The binder covers a mixed surface on a DUF1934 domain-containing protein from Legeriomycetaceae: a tyrosine-bearing helical stretch, the neighbouring strands and an adjoining loop. It is a nanobody, numbered sequentially along the chain, as is the target. All structures and binding changes here are computed, and none has been checked by measurement.

Target: MENLITVQGMALLEEGESDVVALVFRILGNAKKEYRNGYYVTSESYSVNGKAHVTVQVVRDNQYRMLVIKCIKGVSEIKRGRISLIGYMSEYDYPNGMLICGQYSEFYTLDTKDKNAVPVGGSAFNNSTQISLVVETVARM

Starting nanobody: EVQLVESGGGLVQAGESLRLSCAASGSIDRVAFAGWYRQPPGKQREGVAAIFFDGDTDYAESVKGRFAISKANAKNTVYLQMNSLRPEDTAVYYCKVARDINQYWGQGTQVTVSS

Computed backbone of the complex, before any changes:
């Protein structure tokens, strides 16, 4: 398990979309959501311009969708990122969702009755000062 | 399993247009990603154009303003409209579709642009 101070240091250094992806993988590692623990973690291909269309899928045992993560460039993209994440969770039945940029994280859960993704109360975090809570939240998913 | 078949390639002169089609054997509605890649002679495969889950699009800088990607869900087809073609656009063009964690590639169609 990586030192939480190291993860917090990366959050302070993470800027731009490519840095957010590195932050995501370190959060997943600290939350034990990785291959050696039965998780398949993928991202969409980004062969054009490196734009802010990074979606990370976390699937257990190659079939149980657990968490989908939408990476955005910064807080200016939050509104569009929310819409994309909510739609993706509903379309592919992801019970948990995360919207993240370098400074900010928020979490969603899928209501199984109506397939609507809703915000998890109290889960909007500042990544620089609250990274341990971000990791703990991901770990519980 | 989704099969993808590209068509519409060929030999054209510089300045002309081509429209590539990528026919899918299954639904392409609400896919995570649909896009076009190309491999020029002797070079690595590179991204050309993409449509993402939310409908946003992106293009390689070298094709912006000349190429347009679109998707006809009712026909299970992804298109690439290629205008003002240049000799450097010569390549094998590949279609890719991602349905969540599953990715599918076509076998490619040749585009050759002569001076």
């Amino acid at each position: 398990m990586e030192n939480l101070i190291t993860v917090q240091g990366m959050a302070l250094l993470e800027e731009g979309e490519s840095d957010v992806v590195a932050l995501v993988f370190r959060i997943l590692g600290n939350a034990k959501k990785e291959y050696r623990n039965g998780y398949y973690v993928t991202s969409e291909s980004y062969s054009v311009n490196g734009k802010a269309h990074v979606t990370v899928q976390v699937v257990r045992d190659n079939q149980y969708r657990m968490l989908v993560i939408k990476c955005i460039k910064g807080v200016s993209e939050i509104k569009r990122g929310r819409i994309s994440l909510i739609g993706y969770m509903s379309e592919y039945d992801y019970p948990n969702g995360m919207l993240i940029c370098g400074q900010y994280s928020e979490f969603y859960t899928l209501d199984t009755k109506d397939k609507n993704a809703v915000p998890v109360g109290g889960s909007a975090f500042n990544n620089s000062t609250q990274i341990s809570l971000v990791v703990e939240t991901v770990a519980r998913m | 399993e989704v099969q993808l078949v590209e068509s519409g390639g060929g030999l054209v002169q510089a300045g002309e247009s081509l429209r590539l089609s990528c026919a899918a054997s299954g639904s392409i509605d609400r896919v995570a990603f649909a896009g076009w890649y190309r491999q020029p002679p002797g070079k690595q495969r590179e991204g050309v154009a993409a449509i993402f889950f939310d409908g946003d699009t992106d293009y390689a800088e070298s094709v912006k303003g000349r190429f347009a990607i679109s998707k006809a869900n009712a026909k299970n087809t992804v298109y690439l409209q290629m205008n003002s073609l240049r000799p450097e656009d010569t390549a094998v063009y590949y279609c890719k579709v991602a349905r969540d964690i599953n990715q599918y590639w076509g076998q490619g169609t040749q585009v050759t642009v002569s001076s």

## Round 1: R30H and D58S

Together, R30H and D58S make predicted binding much weaker. Originally, CDR1's R30 forms a salt bridge with target E91, and CDR2's D58 lies against target V48 and K51. The variant has no reliable pose, so neither mutation can be singled out.

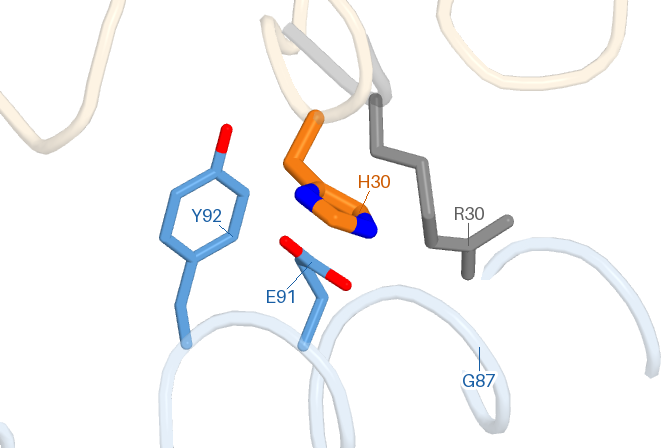
R30H near target G87, E91 and Y92, overlaid on the earlier pose, with the old side chain gray, the new one orange and target residues blue. In every panel, a dashed line is a polar contact in that particular model; the description keeps to bonds found in a majority of the models.

## Round 2: D54H and D58T

Predicted affinity following D54H and D58T turns out far lower. These remove two CDR2 carboxylates, including D54, which rests against target S84. With no dependable model of the complex, the cause stays open.

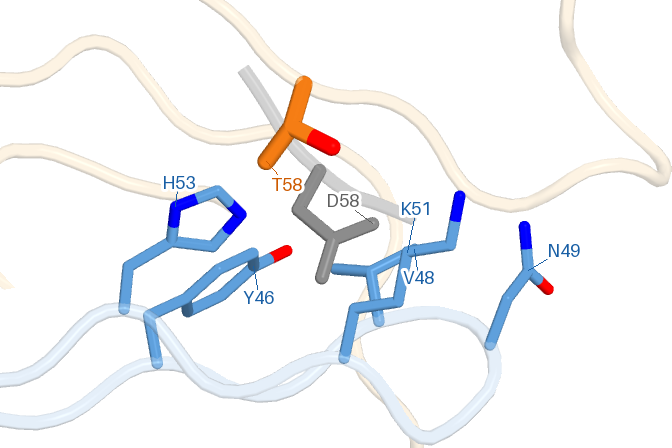
D58T with target Y46, V48, N49, K51 and H53.

## Round 3: F53M

F53M versus the current lead: predicted weaker. In CDR2, methionine reaches the same target residues as phenylalanine (G87, Y88, E91 and Y92), and binder D54 even gains a salt bridge to target R80. A flat ring probably fits this tyrosine-lined patch better than a flexible chain.

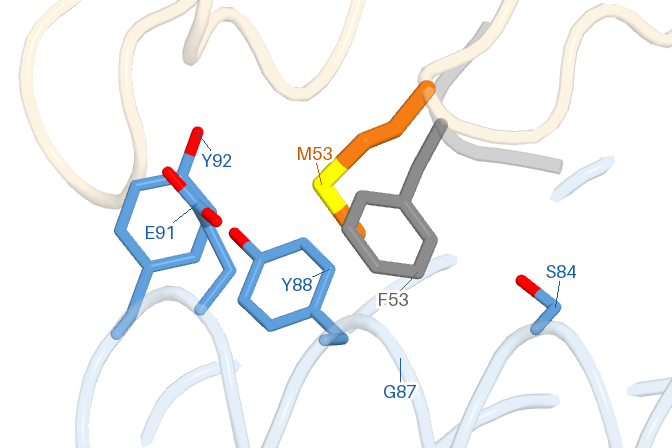
F53M with target S84, G87, Y88, E91 and Y92.

## Round 4: D58R

D58R makes modelled binding much weaker, leaving no trustworthy pose. A long, positive side chain may be hard to accommodate beside target V48 and the positively charged K51.

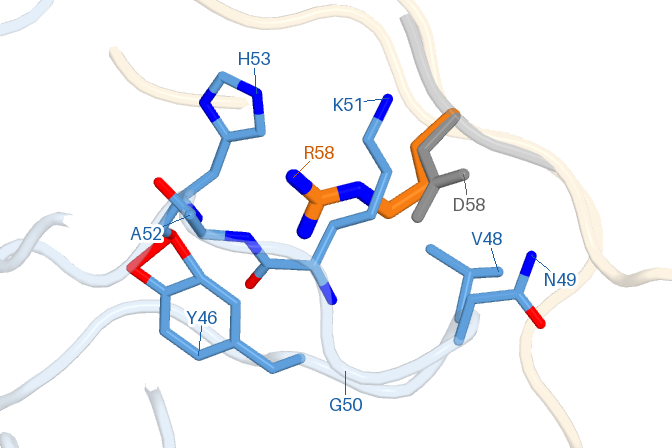
D58R overlaid on the earlier pose, beside target Y46 and the V48 to H53 stretch.

## Round 5: V31P and D58S

Predicted affinity following V31P and D58S turns out higher, and both carry forward. S58 keeps the contacts with target V48 and K51 and adds a hydrogen bond to V48's backbone, while binder Q103 gains one to target Y46. In CDR1, proline only grazes target Y92, as valine did, but may stiffen the loop. Either mutation could be responsible.

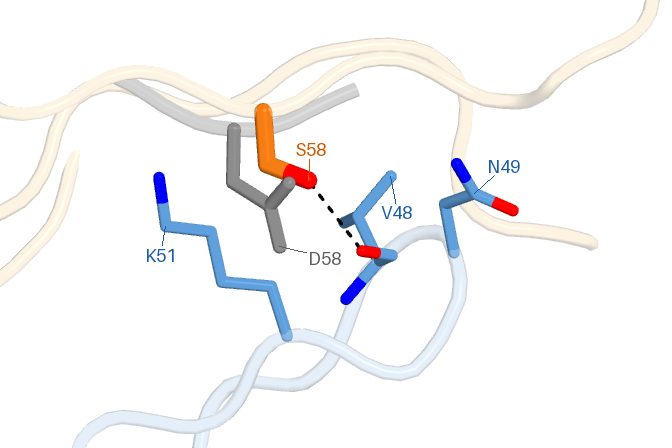
D58S with target V48, N49 and K51.

## Round 6: F53N

F53N versus the current lead: predicted far weaker. Asparagine hydrogen-bonds to target S84 but gives up the ring's packing against G87, Y88 and E91, and binder S58 stops packing against target V48. Polar bonds seem a poor substitute for aromatic surface here.

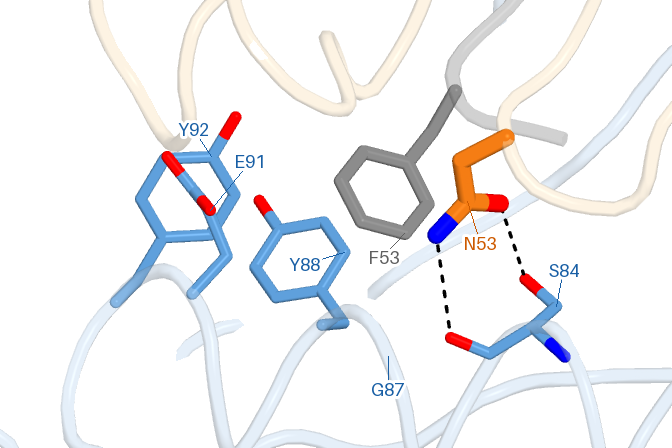
F53N with target S84, G87, Y88, E91 and Y92.

## Round 7: D100E

D100E makes predicted binding weaker. This CDR3 residue keeps its salt bridge to target R65 and hydrogen bond to Y94, but loses the bond to Y88. Binder A32 also loses contact with target Y88 and Y92. The extra methylene probably disturbs a closely spaced network.

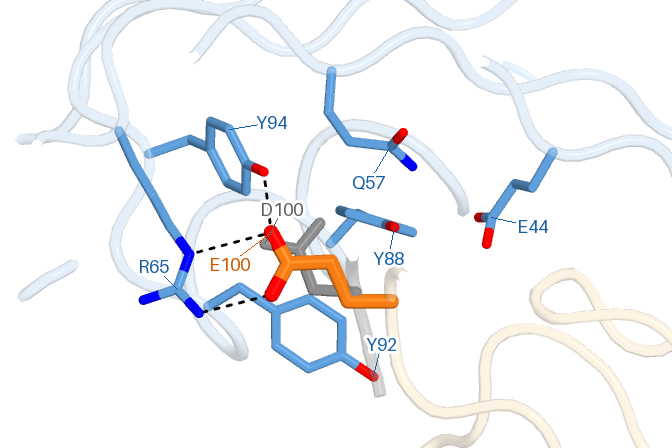
D100E with target E44, Q57, R65, Y88, Y92 and Y94.

## Round 8: D29S

Computed affinity following D29S turns out higher, and the serine stays. This CDR1 position only brushes target E91 beforehand, and E91 and Y92 afterwards, so direct contacts explain little. Removing a negative charge near E91 may ease repulsion.

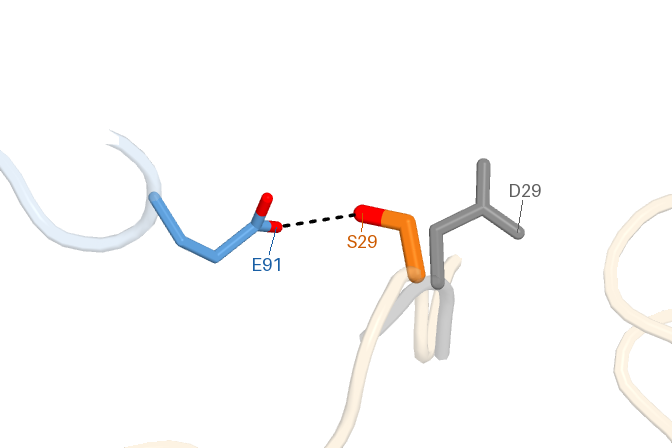
D29S beside target E91.

## Round 9: R30H

R30H versus the current lead: predicted weaker. Histidine retains arginine's packing against target E91 and backbone hydrogen bond to Y92, and adds a hydrogen bond to E91. Binder Q103, however, loses its bond to target E44. Arginine's positive charge may suit this acidic neighbourhood even without a direct salt bridge.

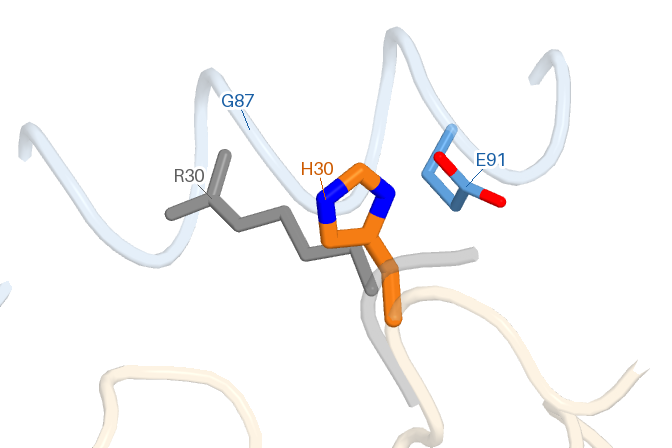
R30H with target G87 and E91.

## Round 10: F52S

F52S makes predicted binding stronger and joins the lead. The CDR2 phenylalanine lay against target Y46, K51 and H53, whereas serine hardly reaches Y46. Binder D56 loses its bonds to target K51 and H53, while binder D54 gains a hydrogen bond to target S84. The lost contacts make this hard to explain, though removing bulk may let CDR2 settle toward the helix.

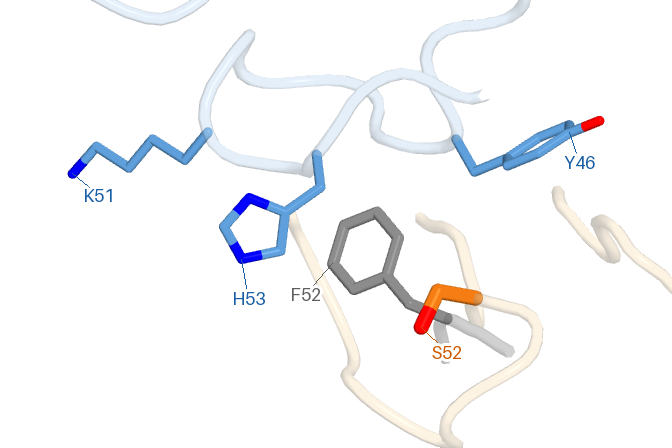
F52S with target Y46, K51 and H53.

## Round 11: R30F and D56L

Predicted affinity following R30F and D56L turns out far lower. F30 holds no stable target contact, and CDR2's L56 trades a salt bridge with target R80 for packing against Y46, V48 and R80. The binder shifts, and its S58 loses the bond to target V48. Either lost charge could matter.

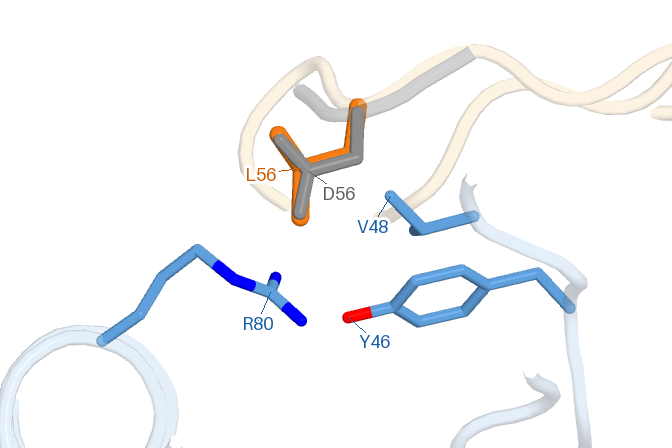
D56L with target Y46, V48 and R80, the old binder overlaid on the new pose.

## Round 12: R30H

R30H versus the current lead, which now carries S52: predicted far weaker. Histidine again preserves the contacts with target E91 and Y92, so local contacts don't explain the drop. Farther away, binder S58 gains packing against target Y46 but loses its hydrogen bond to V48's backbone, hinting at altered seating.

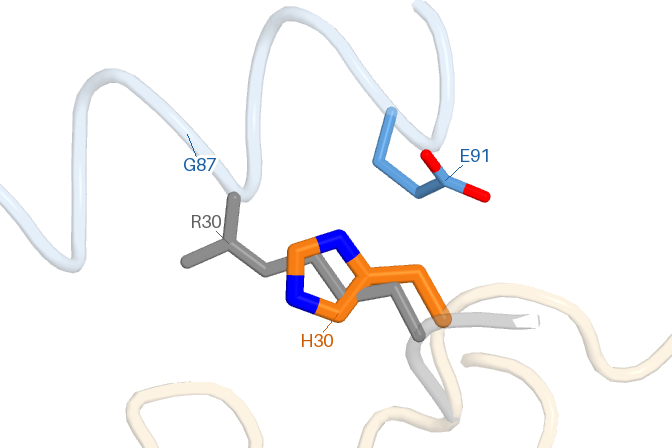
R30H beside target G87 and E91.

## Round 13: S52D and Y59W

S52D and Y59W make predicted binding stronger, and both are kept. These CDR2 positions are peripheral: D52 skims target Y46 and A52, and W59, like the tyrosine before it, skims target V48 and N49. Such faint contacts neither explain the gain nor show which mutation supplies it.

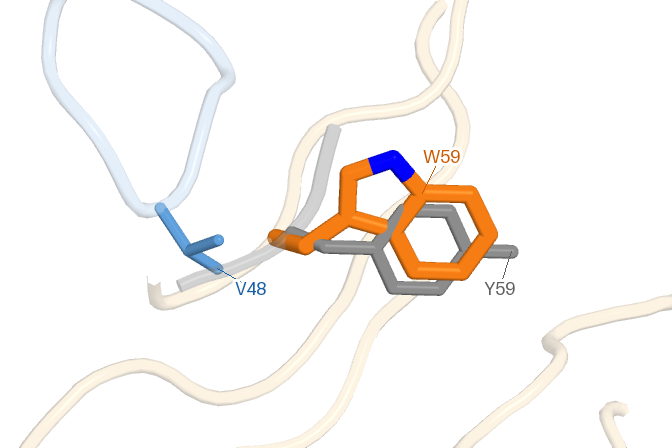
Y59W beside target V48.

## Round 14: R30I and R99G

Modelled affinity following R30I and R99G turns out far lower. I30 still contacts target E91 and Y92, but glycine in CDR3 gives up R99's salt bridge to E91 and its packing against Y92. Binder A32 and F33 also lose contacts along target Y46 to V48. Stripping both positive charges from around E91 is a plausible cause.

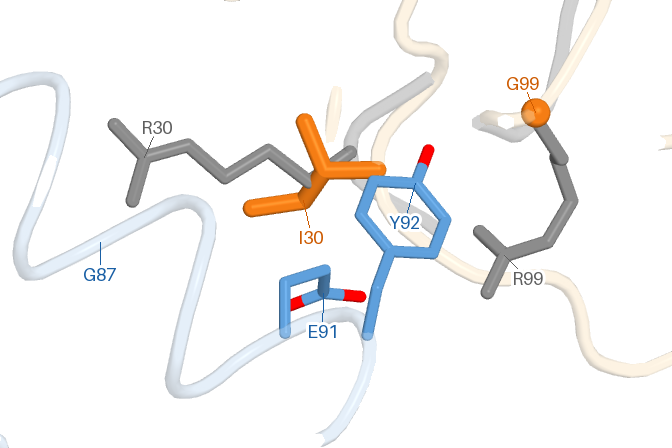
R30I and R99G with target G87, E91 and Y92.

## Round 15: D54N

D54N versus the current lead: predicted far weaker. Though similar in size, asparagine loses the hydrogen bond to target S84 and merely rests against it. Binder A32 and F33 again lose contacts along target Y46 to V48. The carboxylate probably helps anchor CDR2, as a better hydrogen-bond acceptor with target R80 nearby.

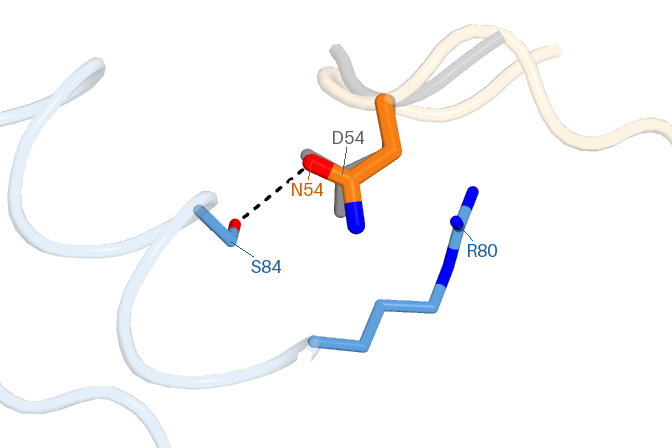
D54N with target R80 and S84.

## Round 16: A50W and D100L

A50W and D100L make predicted binding much weaker, with no credible pose. Tryptophan adds bulk where CDR2's alanine just reaches target V48, and leucine cannot reproduce D100's side-chain bonds to target R65, Y88 and Y94. Either change could be disruptive.

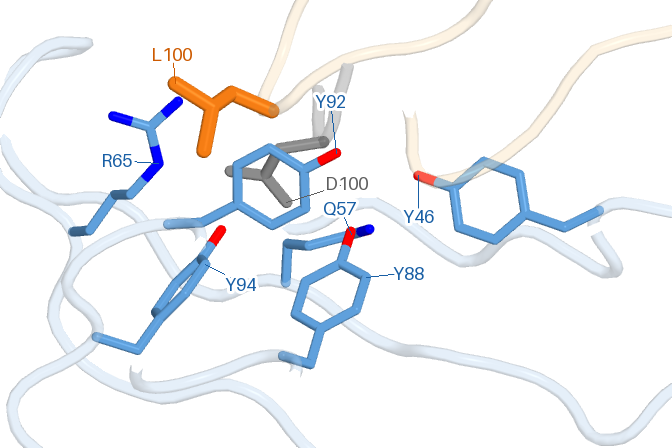
D100L overlaid on the earlier pose, with target Y46, Q57, R65, Y88, Y92 and Y94.

## The resulting design

The best design comes from round 13 and carries D29S, V31P, F52D, D58S and Y59W. It is predicted to bind far better than the start, with a confidently modelled interface.

Final nanobody: EVQLVESGGGLVQAGESLRLSCAASGSISRPAFAGWYRQPPGKQREGVAAIDFDGDTSWAESVKGRFAISKANAKNTVYLQMNSLRPEDTAVYYCKVARDINQYWGQGTQVTVSS

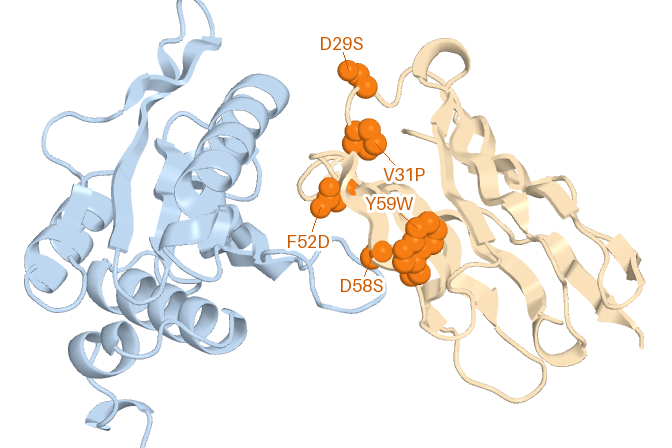
The final complex, with the target pale blue, the binder pale orange and side chains changed from the start as orange spheres.

## What this target wants

Around target Y88, E91 and Y92, the predictions favor an aromatic ring at binder 53 and arginine at 30. They also support keeping binder R99 paired with target E91, though it is never changed alone. Aspartate is preferred at binder 100, bridging target R65, Y88 and Y94, and at 54, against target S84. Binder D56 pairs with target R80 in the final model.

Along the target's Y46 to V48 loop, binder A32, F33 and Y37 supply packing, and a small serine at 58 bonds to the backbone. Binder I101 and Q103 meet the target's strands.

The predictions argue against arginine at binder 58, phenylalanine at 52 and aspartate at 29, beside target E91. They also warn against seemingly conservative swaps at the anchors: D54N, D100E and R30H all lower computed affinity.